Interviewer: The target here is a bacterial DUF4325 domain-containing protein, and the binder is a nanobody. The starting sequences are these.

Target: MSYTIDLELYRTKGAKIFTGRDRGREVRIACKIDSVAEQYDKIDIIIPSDLFSINPSFFEELFINVVKKYKEDKFYEKFNFMNKGEYPYEKPLKEAIKRILRENTALD

Starting nanobody: QVQLVETGGGLVQPGGSLRLSCTASGFSSSFVFMTWYRQAPGKQRELVAVINTRDGSANYTDSVRGRFTISRDNTKNMVYLQMNSLKPEDTAVYYCNVPPVDSWGQGTQVTVSS

Co-folded model of the target and the binder:
Amino acid sequence: MSYTIDLELYRTKGAKIFTGRDRGREVRIACKIDSVAEQYDKIDIIIPSDLFSINPSFFEELFINVVKKYKEDKFYEKFNFMNKGEYPYEKPLKEAIKRILRENTALD
Amino acid sequence: QVQLVETGGGLVQPGGSLRLSCTASGFSSSFVFMTWYRQAPGKQRELVAVINTRDGSANYTDSVRGRFTISRDNTKNMVYLQMNSLKPEDTAVYYCNVPPVDSWGQGTQVTVSS
Repeated sequence: MSYTIDLELYRTKGAKIFTGRDRGREVRIACKIDSVAEQYDKIDIIIPSDLFSINPSFFEELFINVVKKYKEDKFYEKFNFMNKGEYPYEKPLKEAIKRILRENTALD
Repeated sequence: QVQLVETGGGLVQPGGSLRLSCTASGFSSSFVFMTWYRQAPGKQRELVAVINTRDGSANYTDSVRGRFTISRDNTKNMVYLQMNSLKPEDTAVYYCNVPPVDSWGQGTQVTVSS
């Protein structure tokens, strides 16, 4: 069973970038990604077609809880990225995951 | 103690219009996004429309774009969904949600019948 999160729904009209920790947090809460990830085996993330940039800080805040919970391998098994355009989102996504896991390595 | 109350649903013919309202009470904090969802019988609840309260940007799923308009009263925690050119596939219970609220109201039934 899959669930779709379309980032276009959370974009300011005319914006060609996703950036900012505050915006990443706001989108995380609004799209309910943390609870949806518990309910569905697969989550399809749609990357809009006309983006110039997605900042690692945006991805970091969007995915912080699911990356901490599932770790890198399970995260990629669970989240499928559907790029409608040509922006190479993979690099800022990998950077965000590295940042989350580095910060999450402190002993509990 | 957040309460979400949806109203304005009903029975309408294809091509008709309805205006849904949502009252959110029990909060003291501002919301960044306000949303409408819908759930048809036997289907999963799906997002329909989102409004960003800080800049007024409104976005819609493809199935309703051009037909539905989400809006908000900036002075109150109220959100609206104007639904025009209704189709039978729009039949569902409609729910509002104002993140970070995790609970749901009873919803309001919209039935579009030829």

Interviewer: The structures and the binding effects we discuss are all computed; they may be plausible, but nothing here has been measured. Step 1 is V50W/R54H, both in CDR2. How does it do?

Designer: It comes out far behind in the prediction, so the template stays as it is. In the template, V50 rests against the target's Y10, while R54 forms a salt bridge with the target's E26 but also sits near R23, a like charge. With both changes in, the binder has no pose the prediction can trust. Tryptophan is much larger than valine, so crowding at 50 is a likely cause, though R54H could share the blame.

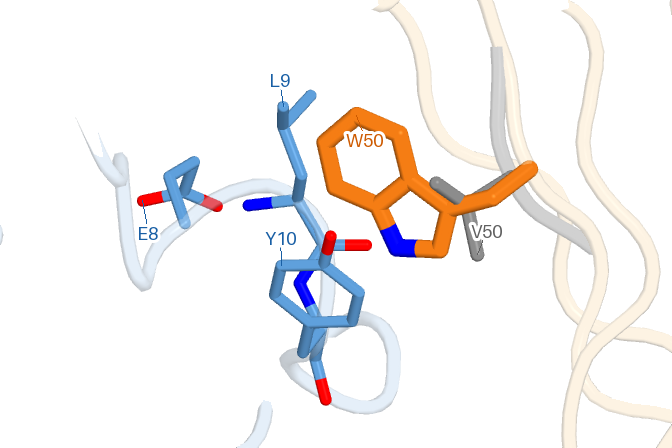
Close-up of V50W laid onto the earlier design's pose, with the old side chain in gray, the new one in orange and the target's E8, L9 and Y10 in blue. In every panel, a dashed line is a polar contact in that particular model; the text follows the consensus of the predictions, so the two can differ.

Interviewer: Step 2 moves to CDR3, with P99N/V101E. What happens?

Designer: This one comes out ahead in the prediction, and both changes go into the template. P99 sits against the target's I29 and A30; N99 instead makes a hydrogen bond to K32 through its own backbone. V101 makes that kind of backbone bond before the change, and E101 has no steady contact. Elsewhere, the side chain of the binder's Y37 gains a hydrogen bond to the backbone of A30. That new polar contact may help make up for the lost packing, but the contacts don't show which change matters more.

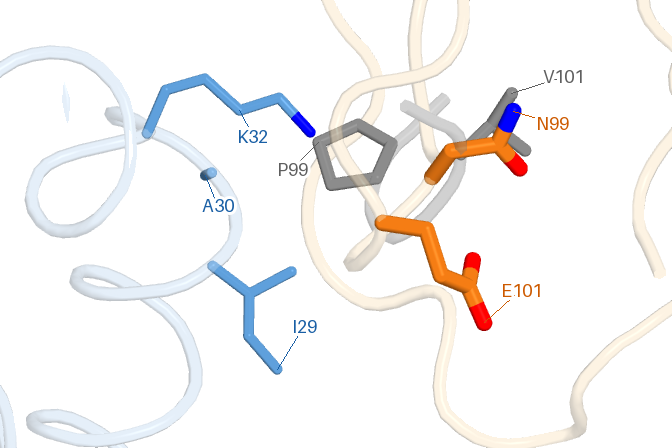
Close-up of P99N and V101E, with the target's I29, A30 and K32.

Interviewer: Next is F33Y/D102V, one change in CDR1 and one in CDR3. Does the pair help?

Designer: No, it lands far behind in the prediction, and the template is kept. F33 lies against the target's Y10, R23, E26, V27 and A30, whereas D102 only grazes K32. The variant's placement can't be trusted, so there are no new contacts to read. One possible reason is that valine removes a negative charge near the positive K32. The result can't be pinned on either change alone.

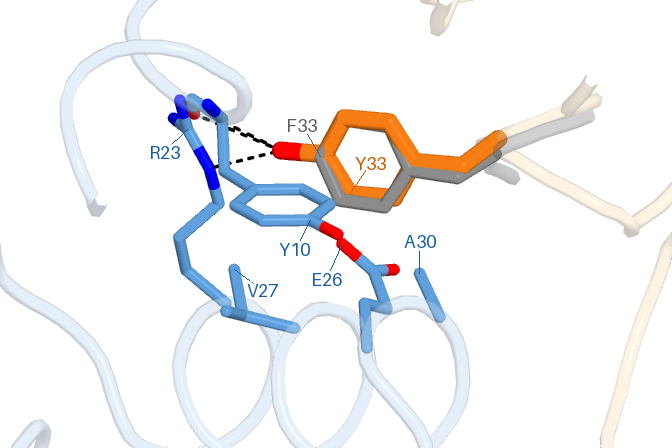
Close-up of F33Y, with the target's Y10, R23, E26, V27 and A30.

Interviewer: Step 4 is V32K/V50Y, in CDR1 and CDR2. Where does that leave the design?

Designer: Far behind the template in the prediction, so neither change is kept. V32 touches the target's E26, and V50 again sits on Y10. A lysine at 32 might look attractive beside the negative E26, yet no dependable pose comes out. As with tryptophan, the large ring at 50 may simply be too big for the space, though V32K is not cleared.

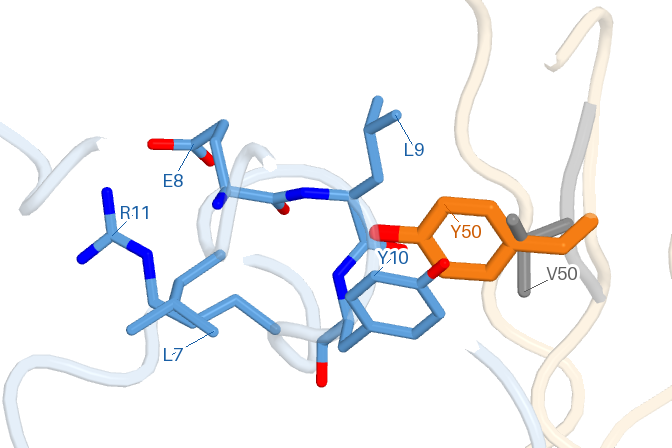
Close-up of V50Y laid onto the earlier design's pose, with the target's L7, E8, L9, Y10 and R11.

Interviewer: Then F33H/D102L, back at the CDR1 and CDR3 positions of step 3. What does the prediction say?

Designer: It puts the pair far behind, and the template stands. F33 still has its broad contact with the target's Y10, R23, E26, V27 and A30, and D102 still only brushes K32. Once both are replaced, the interface can't be placed with any confidence. Histidine is smaller and more polar than phenylalanine, which probably suits this largely greasy contact less well. D102L also removes a charge, so the cause stays shared.

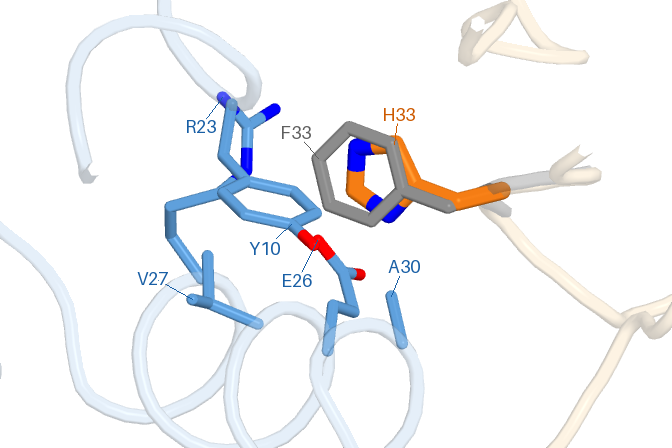
Close-up of F33H laid onto the earlier design's pose, with the target's Y10, R23, E26, V27 and A30.

Interviewer: Step 6 pairs F33I in CDR1 with S57R in CDR2. How does it compare?

Designer: It falls far behind in the prediction and is dropped. F33 has the same wide contact as before, and S57 lightly touches the target's T12 and K13. The variant gives no reliable pose. An arginine at 57 would bring positive charge close to K13, which may repel it, but F33I takes away an aromatic ring in the same step.

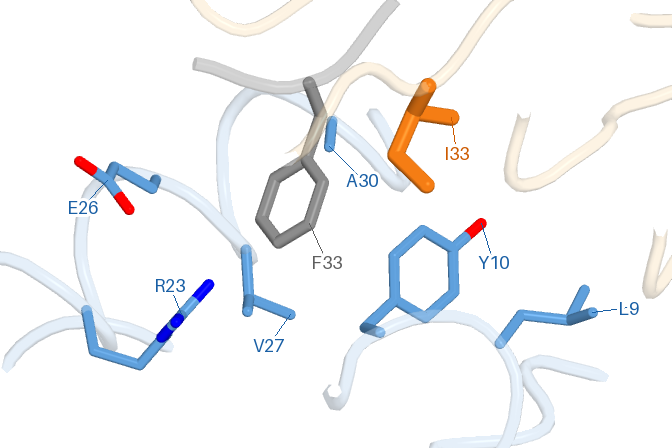
Close-up of F33I, with the target's L9, Y10, R23, E26, V27 and A30.

Interviewer: Now N99P/E101T, both in CDR3. Ahead or behind?

Designer: Behind in the prediction, plainly but not drastically, so the template keeps N99 and E101. P99 regains the packing on the target's I29 and A30 but gives up the backbone hydrogen bond to K32 that N99 makes. T101 takes over a backbone bond to K32, where E101 has no steady contact. The contacts are much like those of the starting design, yet they don't win here. Asparagine may therefore suit 99 better than proline, with the caveat that 101 changes too.

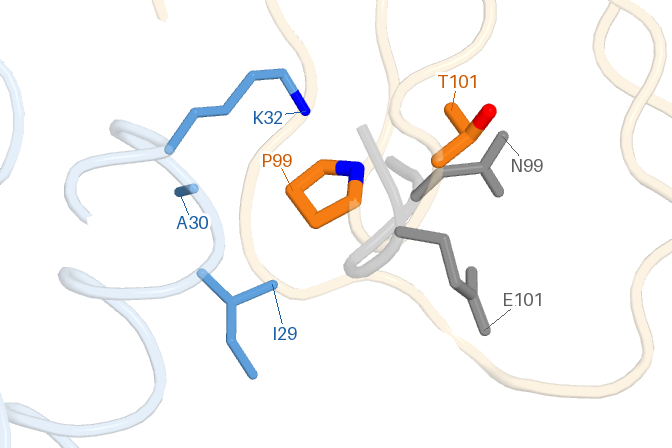
Close-up of N99P and E101T, with the target's I29, A30 and K32.

Interviewer: Step 8 is V32Y/N52I, in CDR1 and CDR2. What comes of it?

Designer: The pair comes out ahead in the prediction and joins the template. V32 touches only the target's E26; Y32 packs on both R23 and E26, and its side chain hydrogen-bonds to R23. N52 hardly reaches T12 and R23, while I52 packs on R11 and T12. The price is the salt bridge between the binder's R54 and E26. The wider contact from the two larger side chains probably outweighs that loss, though their shares can't be separated.

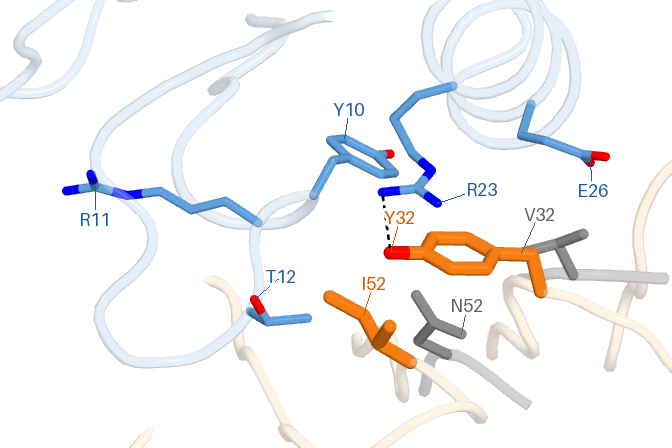
Close-up of V32Y and N52I, with the target's Y10, R11, T12, R23 and E26.

Interviewer: F33L/N99T follows, in CDR1 and CDR3. Does it hold up?

Designer: It doesn't; it is far behind in the prediction, and the template is unchanged. F33 now packs on the target's Y10, E26, V27 and A30. N99 uses its side chain for a hydrogen bond to E26 and also rests on I29. Neither new residue has a position worth trusting. Leucine is greasy but lacks the flat ring of phenylalanine, which may matter here, while N99T could be just as costly.

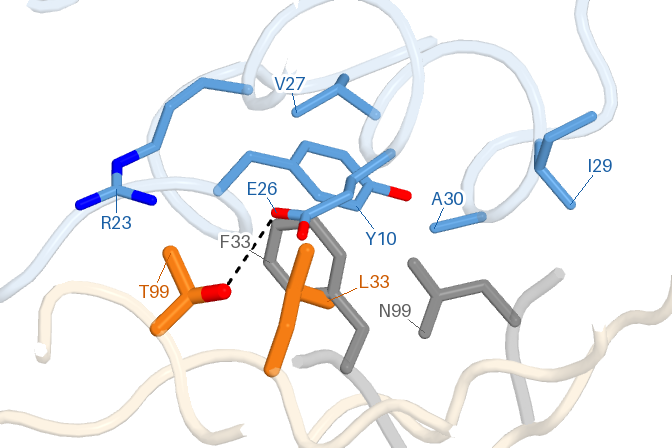
Close-up of F33L and N99T, with the target's Y10, R23, E26, V27, I29 and A30.

Interviewer: And F33P/E101L, again in CDR1 and CDR3?

Designer: Far behind in the prediction, so both are rejected. F33 covers the target's Y10, E26, V27 and A30, and E101 now makes a backbone hydrogen bond to K32. The variant loses any well-defined pose. Proline is small and rigid, so it may both expose the greasy patch and disturb the loop. The effect of E101L can't be judged separately.

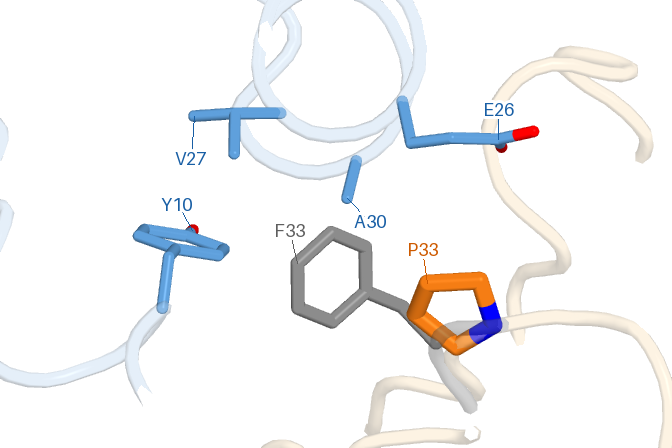
Close-up of F33P laid onto the earlier design's pose, with the target's Y10, E26, V27 and A30.

Interviewer: Step 11 changes two neighbours in CDR1, Y32H/F33L. What is the result?

Designer: The prediction places it far behind, and the template stays. Y32 packs on the target's R23 and E26 and bonds to R23, while F33 next door covers Y10, E26, V27 and A30. With both replaced, no settled pose remains. The likely problem is the loss of aromatic surface, since histidine's ring is smaller than tyrosine's and leucine has none.

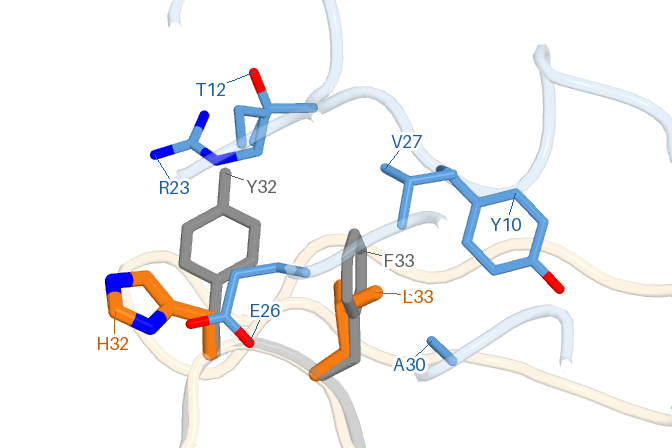
Close-up of Y32H and F33L laid onto the earlier design's pose, with the target's Y10, T12, R23, E26, V27 and A30.

Interviewer: Y32F/D55W comes next, in CDR1 and CDR2. How does it fare?

Designer: It comes out far behind in the prediction and isn't kept, though this time the contacts can be read. F32 still packs on the target's R23 and E26 but has no hydroxyl to bond to R23. D55 packs on T12, whereas W55 scarcely meets it, and the binder's S57 loses its own packing on T12. R54 is no longer close to the like-charged R23, but that relief doesn't rescue the pair. The bulk of tryptophan may be what disturbs the contacts around T12.

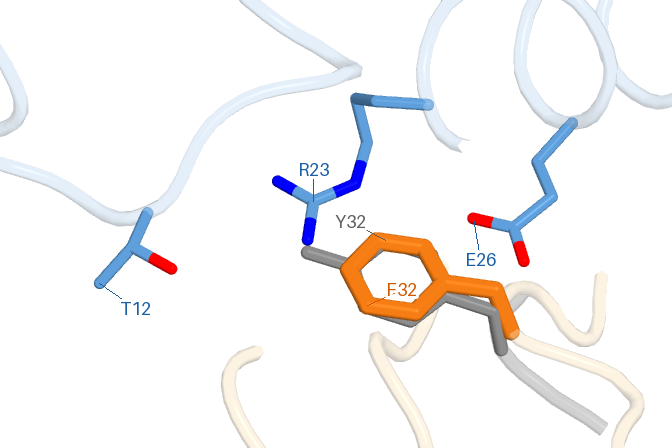
Close-up of Y32F, with the target's T12, R23 and E26.

Interviewer: Step 13 is Y32I/N99D, in CDR1 and CDR3. What does it do?

Designer: It drops far behind in the prediction, leaving the template alone. I32 keeps contact with the target's E26 but loses both the packing and the hydrogen bond to R23. D99 just skims E26 and I29, where N99 bonds to the first and packs on the second. S57 also loses its packing on T12, and N59 its hydrogen bond to the backbone of R11. Aspartate near E26 puts two negative charges together, a plausible part of the trouble.

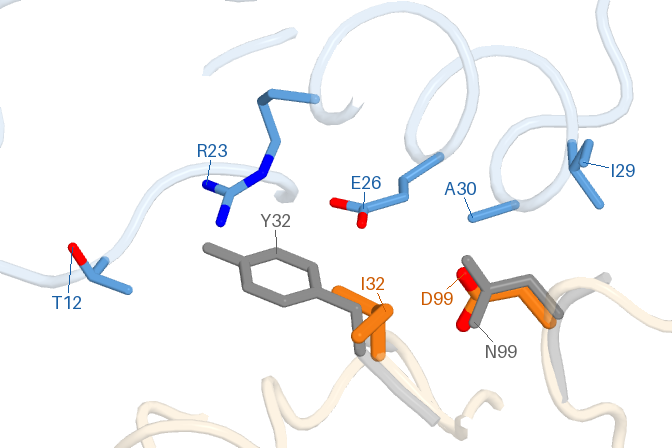
Close-up of Y32I and N99D, with the target's T12, R23, E26, I29 and A30.

Interviewer: What about Y32D/P100K, again split between CDR1 and CDR3?

Designer: Far behind once more in the prediction; the template holds. Y32 has its ring against the target's R23 and E26, plus the bond to R23, while P100 makes only slight contact with I29. The variant has no credible pose. Aspartate could attract R23, but it gives up the ring and would sit near the negative E26, which may cancel any gain. P100K remains a possible culprit too.

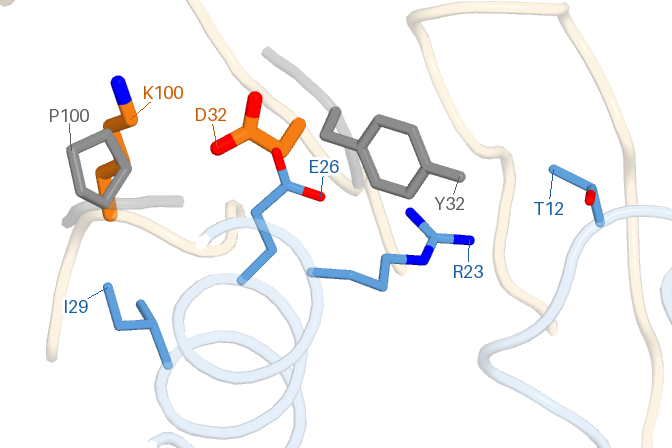
Close-up of Y32D and P100K, with the target's T12, R23, E26 and I29.

Interviewer: Step 15 takes R54N in CDR2 together with E101V in CDR3. Where does it rank?

Designer: Ahead of the template in the prediction, so both changes are carried forward. R54 no longer has its salt bridge and is left near the like-charged R23 of the target; N54 has only a light touch on T12. V101 keeps the backbone hydrogen bond to K32 that E101 makes, and I52 gains packing on Y10. Removing the repulsion between two arginines is a reasonable explanation, but E101V may contribute.

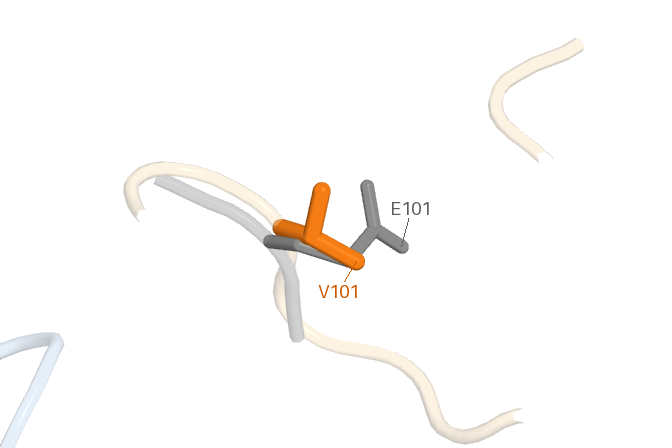
Close-up of E101V, where no target residue is close enough to be drawn.

Interviewer: Then D55L/N59I, both in CDR2. Any better?

Designer: Much worse: the pair is far behind in the prediction and is discarded. D55 packs on the target's T12. The side chain of N59 hydrogen-bonds to the backbone of L9 and R11 and to K13, and it also packs on L9. None of this survives in a pose that can be relied on. Isoleucine can't make side-chain hydrogen bonds, so N59I probably hurts, though D55L is not ruled out.

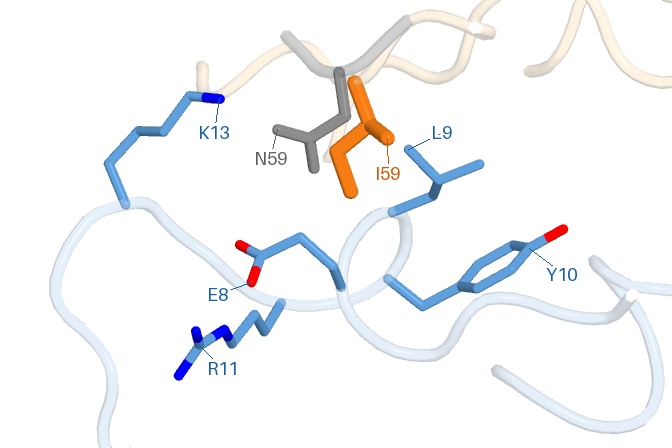
Close-up of N59I laid onto the earlier design's pose, with the target's E8, L9, Y10, R11 and K13.

Interviewer: Step 17 is I52L/N97D, in CDR2 and CDR3. What does the prediction make of it?

Designer: It ranks the pair far behind, and the template remains. L52 still packs on the target's R11 and T12 but loses Y10. D97 turns a hydrogen bond to K32 into a salt bridge, and D55 gains a bond to T12. Against that, S57 loses its bond to the backbone of K13, N99 its packing on I29, and V101 its backbone bond to K32. The new charge pairing apparently doesn't repay those losses.

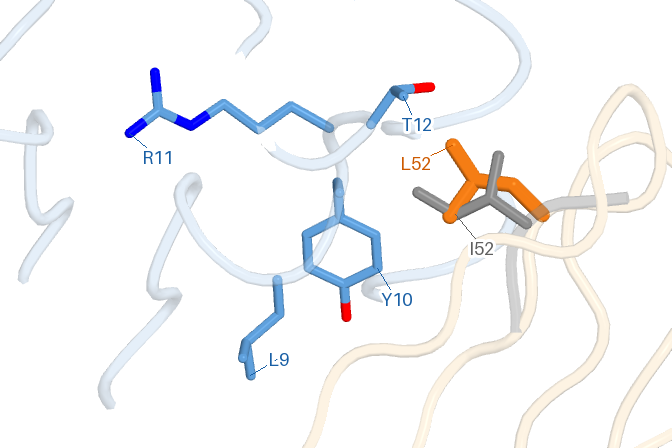
Close-up of I52L, with the target's L9, Y10, R11 and T12.

Interviewer: F31S/F33Y is a pair within CDR1. What does it do to the design?

Designer: It comes out ahead in the prediction and becomes the template. Position 31 has no steady target contact before or after. Y33 keeps the packing of F33 on the target's Y10, E26, V27 and A30, and its side chain adds a hydrogen bond to the backbone of Y10. The binder's A58 loses a backbone bond to K13. The added hydroxyl is a likely benefit, but F33Y also appears in step 3, far behind alongside D102V, so its value may depend on its partner or on the rest of the template.

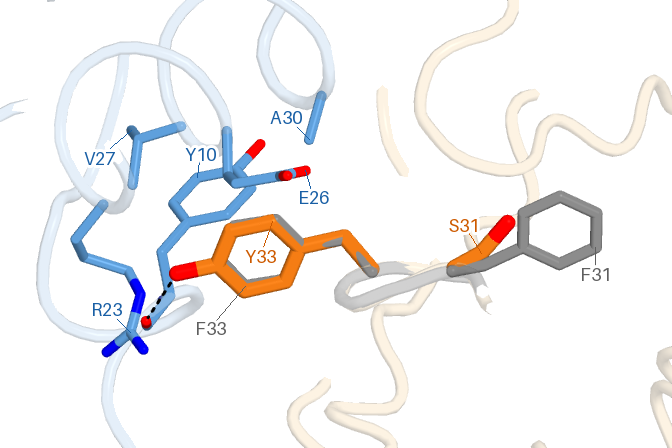
Close-up of F33Y and F31S, with the target's Y10, R23, E26, V27 and A30.

Interviewer: So which design ends up as the overall best?

Designer: The one from that step, which is predicted to be far ahead of the starting nanobody. It carries F31S, V32Y, F33Y, N52I, R54N and P99N, while position 101 is back to its original valine.

Final nanobody: QVQLVETGGGLVQPGGSLRLSCTASGFSSSSYYMTWYRQAPGKQRELVAVIITNDGSANYTDSVRGRFTISRDNTKNMVYLQMNSLKPEDTAVYYCNVNPVDSWGQGTQVTVSS

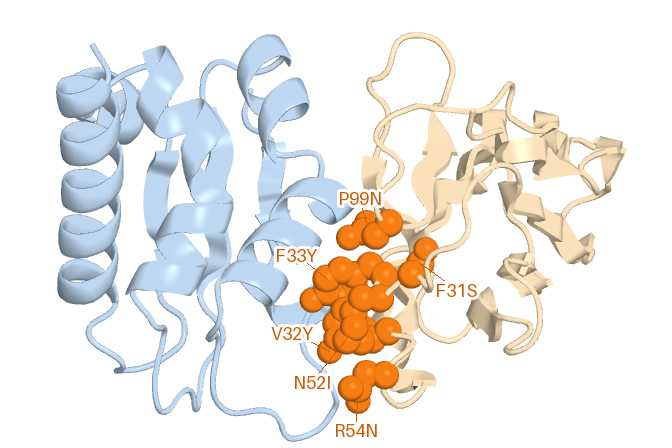
The whole final complex, with the target in pale blue, the binder in pale orange and the side chains that differ from the start as orange spheres.

Interviewer: What, then, does this target want from a binder?

Designer: The predictions favor an aromatic residue at 33, against the target's Y10, V27 and A30. Histidine, isoleucine, leucine and proline all fall far behind there, though always with a second change. Tyrosine also looks best at 32, where it packs on R23 and E26 and bonds to R23; even phenylalanine trails, again in a pair.

In CDR2, they favor a small valine at 50, since both larger aromatics fail in their pairs, and isoleucine at 52 across Y10, R11 and T12. N59 seems worth keeping for its bonds to the L9 to K13 stretch, and D55 for its contact with T12. In CDR3, asparagine at 99 serves E26 and I29, and N97 reaches K32. Position 101 meets K32 through its backbone, so its side chain may matter less, although threonine and leucine both trail in pairs.

As for what to avoid, the predictions speak against extra positive charge near R23 or K13, negative charge at 99 beside E26, and bulk at 50 or 55. Replacing D102 with a greasy residue also looks risky. Nearly all of this comes from paired changes, so each point is a lean rather than a rule.